# Designing a minibinder for an ArsR family transcriptional regulator

Target sequence: MTTALHATVEAQACCAPLVAAPISPPDAEALARTLKALADPTRLRLLSLVAAHEGGEACVCDLTDPVGLSQPTVSHHLKVLVDAGLLTRDKRGVWAYYALVPGALDSVAAVLATRLRG

Starting binder sequence: MASRAEIWRMLLQSLEDFLMADTDEERREAQEEAADILEENGLPELAAEVRELYERYGDDPEKYHEEFKRAAEERLRQ

The predicted pose of the binder on its target:
Amino acid sequence: MTTALHATVEAQACCAPLVAAPISPPDAEALARTLKALADPTRLRLLSLVAAHEGGEACVCDLTDPVGLSQPTVSHHLKVLVDAGLLTRDKRGVWAYYALVPGALDSVAAVLATRLRG
Amino acid sequence: MASRAEIWRMLLQSLEDFLMADTDEERREAQEEAADILEENGLPELAAEVRELYERYGDDPEKYHEEFKRAAEERLRQ
């Protein structure tokens, strides 16, 4: 009886079982927030500039000229990067220094390579 | 005694602190820091102006930044 129904296999493709755990909703939301923070050419340039500075850190004054934007615009982008966990902001006296969060970009790459690979 | 360029850079940092602030208390602290820098460096009239700008525009961070920067540039960049 069941054997005779195997001939309708074409419709059965829509019922394939999961073979791995899909990314969870909270993990998808966290990744999307990080990717949105990265999806801007100015923010990518800021990350690169911070990494390229001696000691791996930079003040806002060191970033505005190379980017060629106003300080409020640069500060807005830096806030997006800090809130996304991609930069740290460390105040020493009157000076605030931005540095890359160690391993943060590696973590994003790992999620993309493992959780979304299928 | 800080140079004019150093004072300018410290003021730009205080403005960045203001823009990065999440609470009204943090914004007030950033404004007070800027005023203190100016008083300590012989610019009490600009310090008073900064306090006045905060009272007028403290609820509008971008307007505060614009007016602060204009006043400071006038006195520090020649």

All structures and changes in binding described here are computed predictions, and none has been checked by measurement.

## 1. L19Y

What happens when L19, in the binder's first helix, becomes a larger, aromatic tyrosine?

Result: Predicted affinity decreases, and the starting design remains the running best. L19 rests against target P72 and S75, whereas the variant cannot be placed reliably on the target. A tyrosine ring may be too bulky for this helical surface.

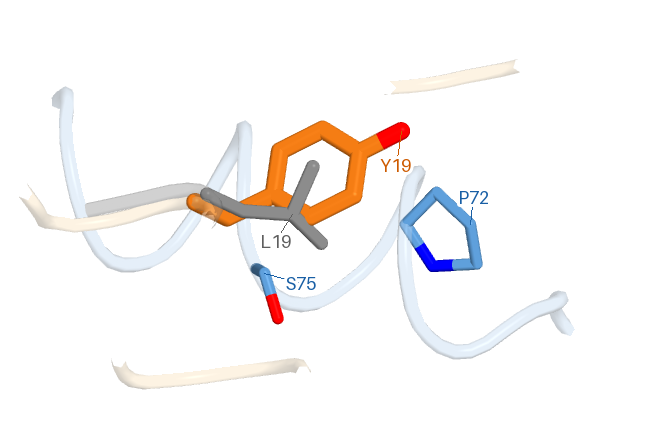
L19Y beside target P72 and S75, with the old side chain in gray, the new one in orange and target residues in blue. Dashes in these pictures mark polar contacts in a single prediction; a bond that most other predictions lack is treated as absent in the text.

## 2. E16R and E33S

How does the binder fare with E16R in helix 1 and E33S in helix 2?

Result: The variant scores below the running best. E16 forms a salt bridge with target R89, hydrogen-bonds to Y98 and packs against V60 and Y98, while binder E33 pairs with target K91. The variant has no dependable binding model. Removing acids that face basic residues, and adding a positive charge near R89, probably spoils the charge match, though the two effects cannot be separated.

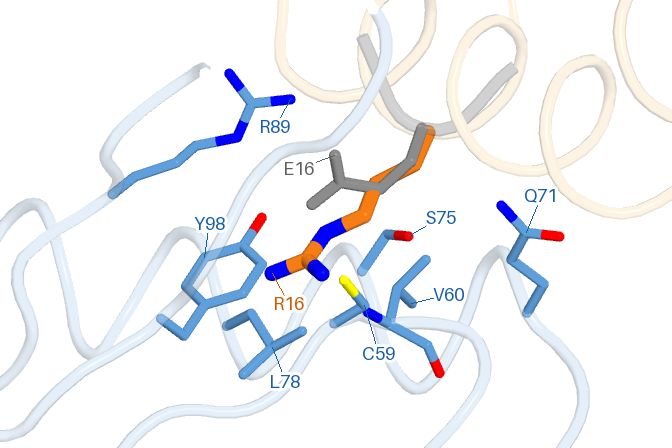
E16R overlaid on the earlier pose, near target V60, R89 and Y98.

## 3. E16I

Can a hydrophobic isoleucine stand in for binder E16?

Result: The mutation is predicted to be damaging, and the binder's placement becomes uncertain. Isoleucine could in principle lie against target V60 and Y98, but it can neither pair with R89 nor accept a hydrogen bond from Y98. This suggests that the carboxylate matters here.

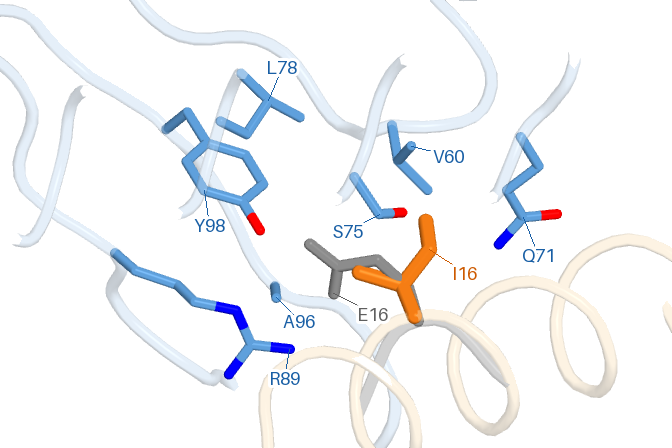
E16I overlaid on the earlier pose, near target V60, R89 and Y98.

## 4. M20D

What does an aspartate do in place of M20, late in the binder's first helix?

Result: Predicted affinity falls. M20 lies against target K79, R89 and Y98, and its backbone hydrogen-bonds to K79. With D20, no convincing arrangement emerges. An acid might seem suited to these basic neighbors, but the site appears to prefer a nonpolar group against the carbon-rich parts of their side chains.

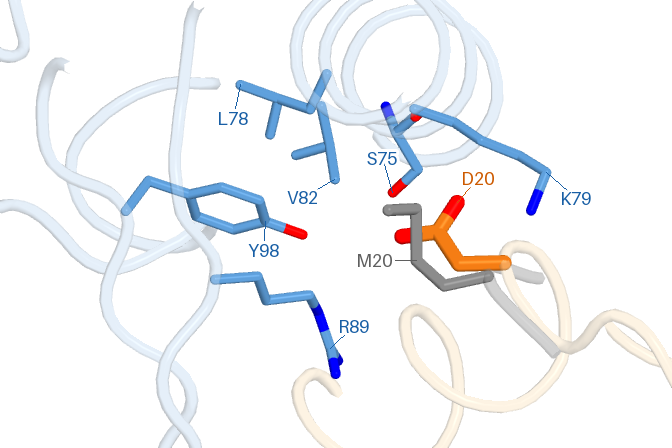
M20D overlaid on the earlier pose, near target K79, R89 and Y98.

## 5. M20V

And if binder M20 becomes a short, branched valine?

Result: Predicted affinity increases, making this variant the running best. V20 keeps the packing and backbone hydrogen bond with target K79, and touches S75 instead of R89 and Y98. Binder H65 also gains a hydrogen bond to target Q71. A compact nonpolar side chain may sit more snugly against the target helix than flexible methionine.

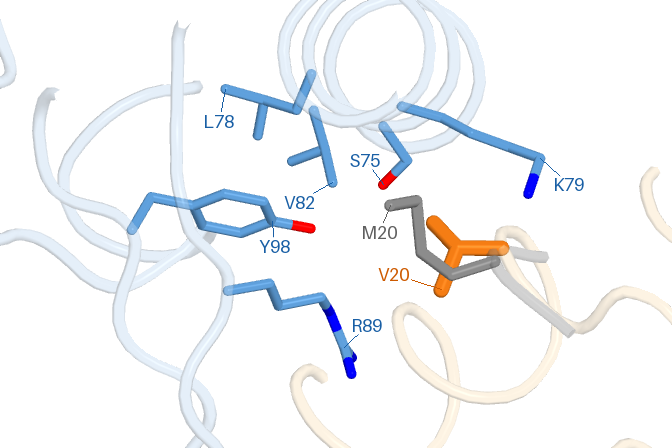
M20V among target S75, K79, R89 and Y98.

## 6. L19S and E62Q

What follows from combining L19S with E62Q in the binder's fourth helix?

Result: The variant scores far below the running best. In that design, L19 covers target Q71, P72 and S75, while E62 only grazes P72. The variant yields no trustworthy model of the complex. Shrinking leucine to a polar serine is the likelier cause, although E62Q may contribute.

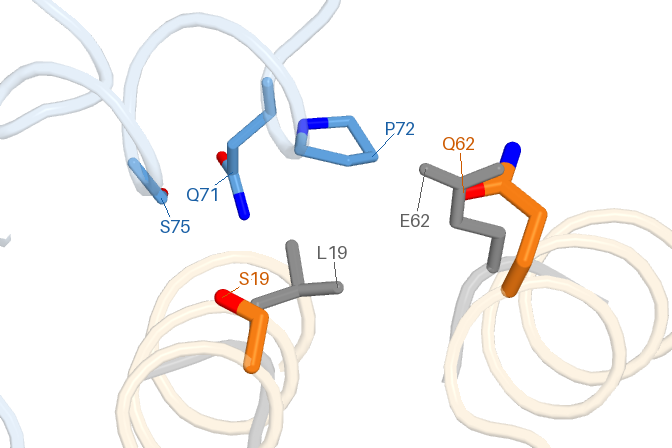
L19S and E62Q with target Q71, P72 and S75.

## 7. R9H and L12M

How do R9H and L12M, a turn apart in binder helix 1, affect the design?

Result: Together they are predicted to be damaging. H9 still lies against target W95 but loses arginine's salt bridge to target D62. M12 retains the backbone hydrogen bond to target Q71. Elsewhere, binder E16 gains contact with target S75, but the hydrogen bonds from binder V20 to K79 and binder H65 to Q71 disappear. The missing charge pair is a plausible cause, though neither mutation is tested alone.

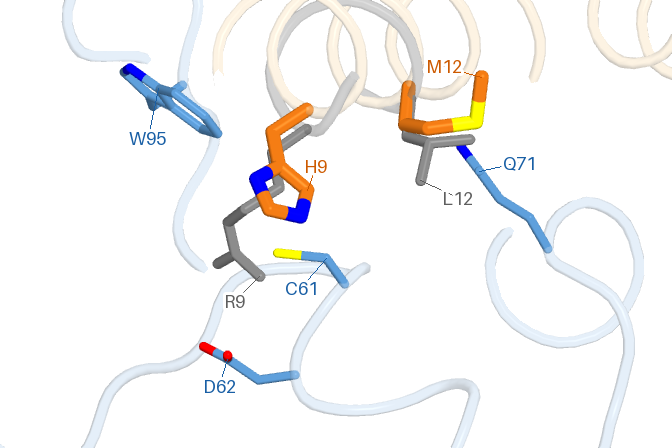
R9H and L12M near target C61, D62, Q71 and W95.

## 8. L19H

Does histidine suit binder position 19?

Result: Predicted affinity decreases. Where leucine fits against target Q71, P72 and S75, histidine leaves the binding mode unresolved. As with tyrosine, a flat ring bearing polar atoms seems a poor substitute for an aliphatic side chain.

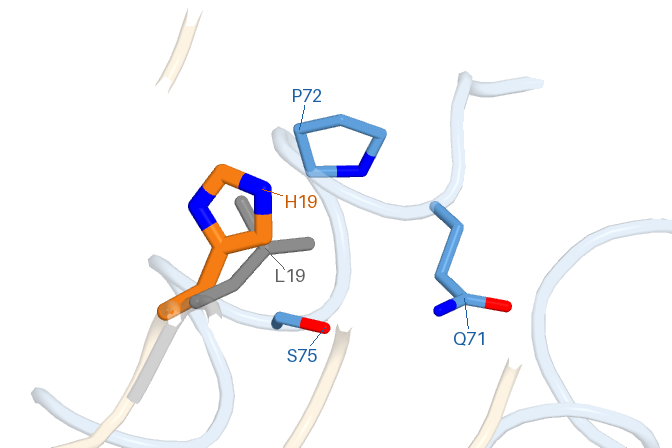
L19H beside target Q71, P72 and S75.

## 9. E16L and E33Q

What if binder E16 becomes leucine and binder E33 becomes glutamine?

Result: Predicted affinity drops sharply, and the complex cannot be modelled with confidence. Neither new residue carries the charge needed for the former salt bridges to target R89 and K91. The outcome agrees with E16I, but the share due to E33Q is unknown.

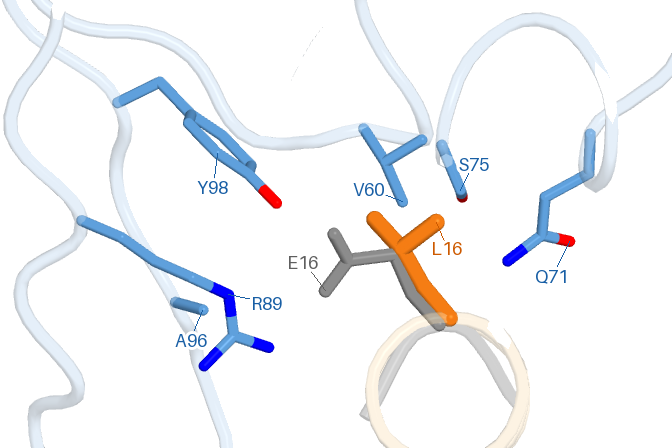
E16L overlaid on the earlier pose, near target V60, R89 and Y98.

## 10. E16D and I37V

What comes of shortening two binder side chains, with E16D in helix 1 and I37V in helix 2?

Result: The variant scores above the running best and replaces it. D16 preserves glutamate's interactions with target V60, R89 and Y98 and adds a hydrogen bond to S75. V37, like isoleucine, only brushes target V94. Binder V20 now reaches target R89 and binder E33 meets target V94, while binder H65 loses its contacts with target Q71. The shorter acid may fit its polar partners better, but I37V could share the credit.

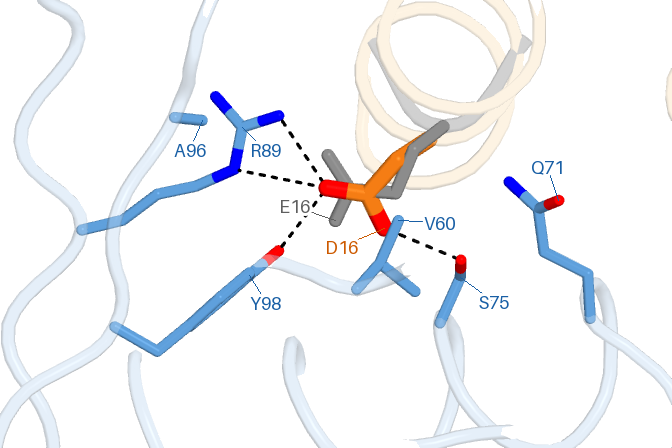
E16D among target V60, S75, R89 and Y98.

## 11. D16L and L19A

How does binder helix 1 respond to D16L together with L19A?

Result: The pair is predicted to be severely damaging, with no reliable docked structure. Leucine cannot reproduce the polar bonds from D16 to target S75, R89 and Y98, and alanine offers little to cover target Q71 and P72. Either loss could be responsible.

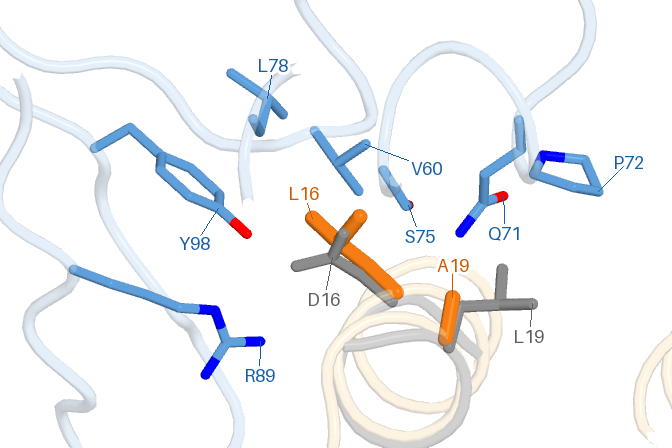
D16L and L19A overlaid on the earlier pose, near target Q71, P72, S75, R89 and Y98.

## 12. Q13N and V20I

What is the effect of a shorter amide, Q13N, paired with a larger branched residue, V20I, in binder helix 1?

Result: The combination is predicted to be advantageous and becomes the running best. N13 stops packing against target A96 but keeps the hydrogen bond to its backbone and the contact with W95. I20 meets the same target residues as valine: S75, K79 and R89. In helix 4, binder E62 settles against target P72 and binder H65 against Q71. A subtly better fit is plausible, but these contacts do not reveal which mutation helps.

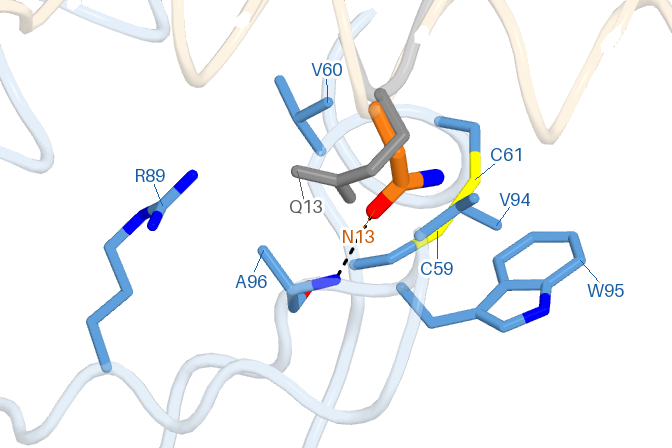
Q13N near target V94, W95 and A96.

## 13. D22L

What happens when D22, in the loop after binder helix 1, becomes leucine?

Result: Predicted affinity decreases greatly. The salt bridge from D22 to target K79 gives way to a glancing contact, and binder I20 loses its backbone hydrogen bond to K79. The acid probably holds this lysine in place for both interactions.

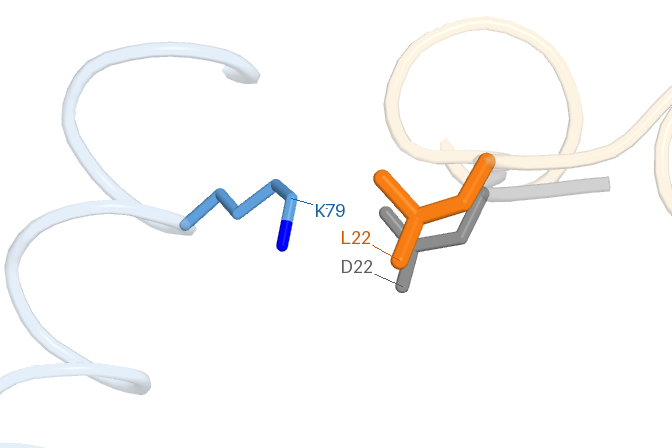
D22L beside target K79.

## 14. L12D and E66R

How does the binder fare with L12D in helix 1 and E66R in helix 4?

Result: This variant scores below the running best. D12 keeps the backbone hydrogen bond to target Q71 but loses leucine's packing against C61. Binder position 66 makes no lasting contact with the target as either residue, so the lost nonpolar contact is the more evident explanation.

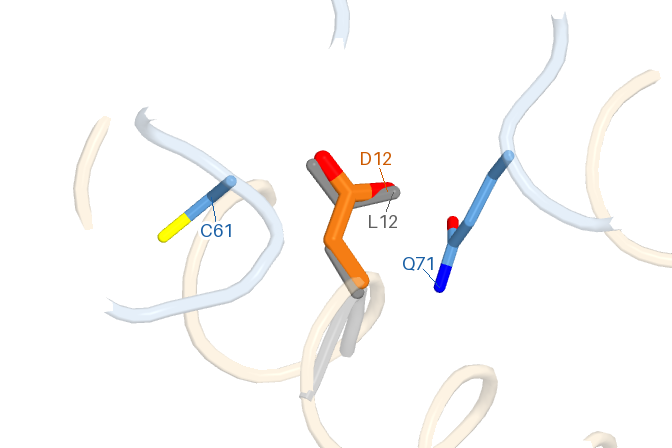
L12D near target C61 and Q71.

## 15. N13D and L19I

What about N13D and L19I, which both roughly preserve side-chain size in binder helix 1?

Result: Predicted affinity falls steeply, and the binder's position is no longer well defined. Aspartate lacks the amide donor that N13 may use to bond to the backbone of target A96. Isoleucine branches closer to the backbone than leucine and may fit target Q71, P72 and S75 poorly. The blame cannot be divided between them.

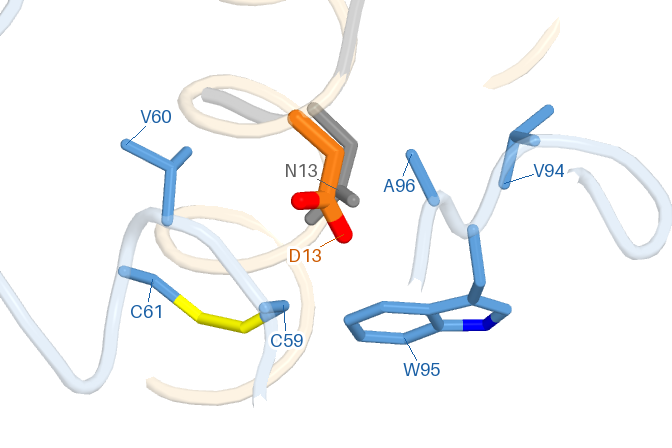
N13D near target V94, W95 and A96.

## 16. L12D

What does binder L12D do on its own?

Result: It scores far below the running best. Packing against target C61 is again lost while the backbone bond to Q71 survives, and binder I20 also loses its hydrogen bond to target K79. This supports a nonpolar side chain at position 12. The milder decline in variant 14 suggests that E66R offsets some harm, though no contact of R66 explains how.

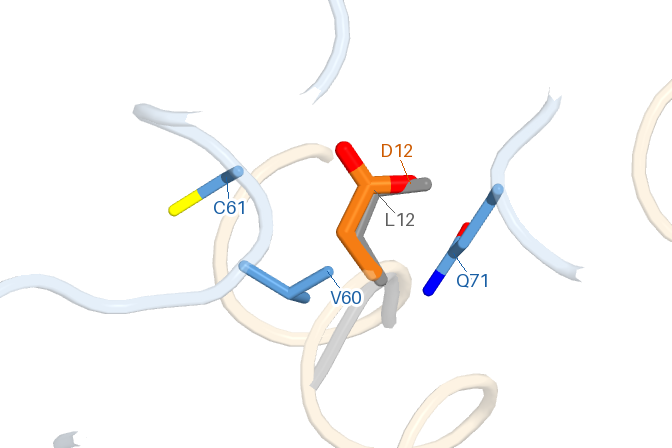
L12D near target V60, C61 and Q71.

## 17. R4K

Does exchanging one basic residue for another, R4K, matter near the start of binder helix 1?

Result: The mutation is predicted to be tolerated, with essentially no change, and the running best stays. Neither side chain steadily engages the target, and the charge is preserved.

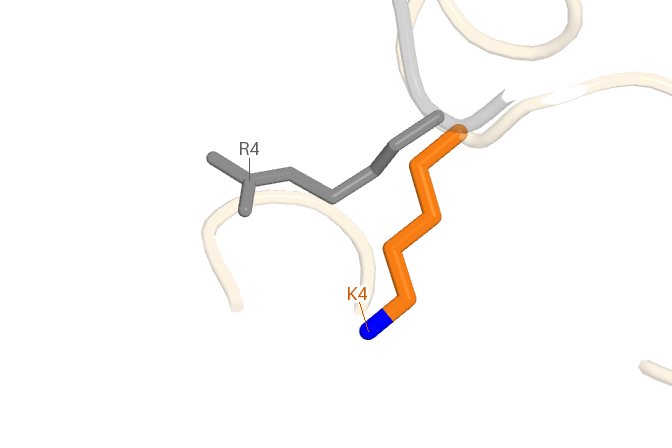
R4K, with no target residue close enough to be drawn.

## 18. D17N and I20M

What happens when binder helix 1 takes D17N along with a return to methionine, I20M?

Result: Predicted affinity decreases, so the pair is not kept. D17's salt bridges to target R89 and K91 give way to hydrogen bonds from N17 to R89 and the V94 backbone, while packing on K91 persists. M20 keeps isoleucine's contacts and adds target Y98. Binder L12 gains packing against target Q71, and binder E33 loses it against V94. The new contacts may not repay the lost charge, although methionine also scores below valine in the earlier comparison.

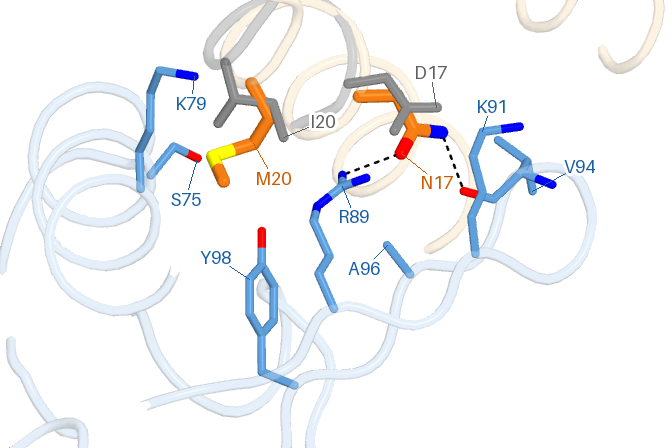
I20M and D17N near target S75, K79, R89, K91, V94 and Y98.

## What this target wants from a binder

The best design overall is variant 12, which carries Q13N, E16D, M20I and I37V. It scores far above the starting design, and its interface is modelled with confidence.

Final binder sequence: MASRAEIWRMLLNSLDDFLIADTDEERREAQEEAADVLEENGLPELAAEVRELYERYGDDPEKYHEEFKRAAEERLRQ

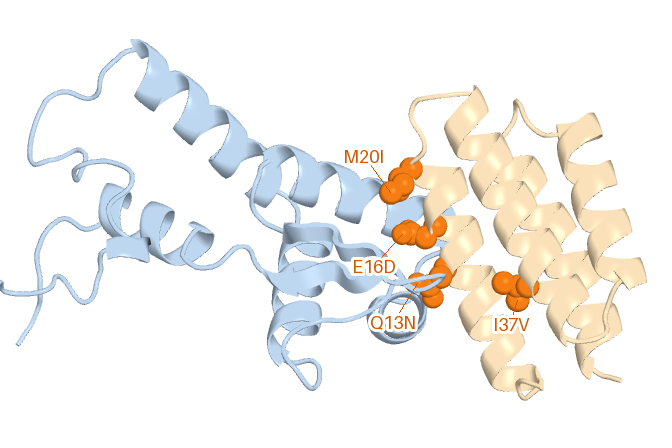
The final complex, with the target in pale blue, the binder in pale orange and side chains that differ from the start as orange spheres.

The predictions favor a binder whose first helix carries most of the interface, with acids facing the target's basic residues. These are D16 at target R89, S75 and Y98, D17 at target R89 and K91, and loop residue D22 at target K79. Binder E33 also pairs with K91, and binder R9 supplies the opposite charge for target D62. The evidence is most direct at positions 16 and 22, where single mutations remove the acid.

Among these charges, the predictions favor aliphatic side chains: leucine at 12 against target C61, leucine at 19 against target Q71, P72 and S75, and valine or isoleucine at 20 against target S75 and K79. A neutral amide at 13 bonds to the backbone of target A96. Binder M10, against target V94 and W95, and binder H65, against target Q71 and P72, also contribute contacts but are never varied.

The changes to avoid, according to these predictions, are hydrophobic replacements for the acids at 16 and 22, aspartate at 12 or 20, and aromatic rings at 19.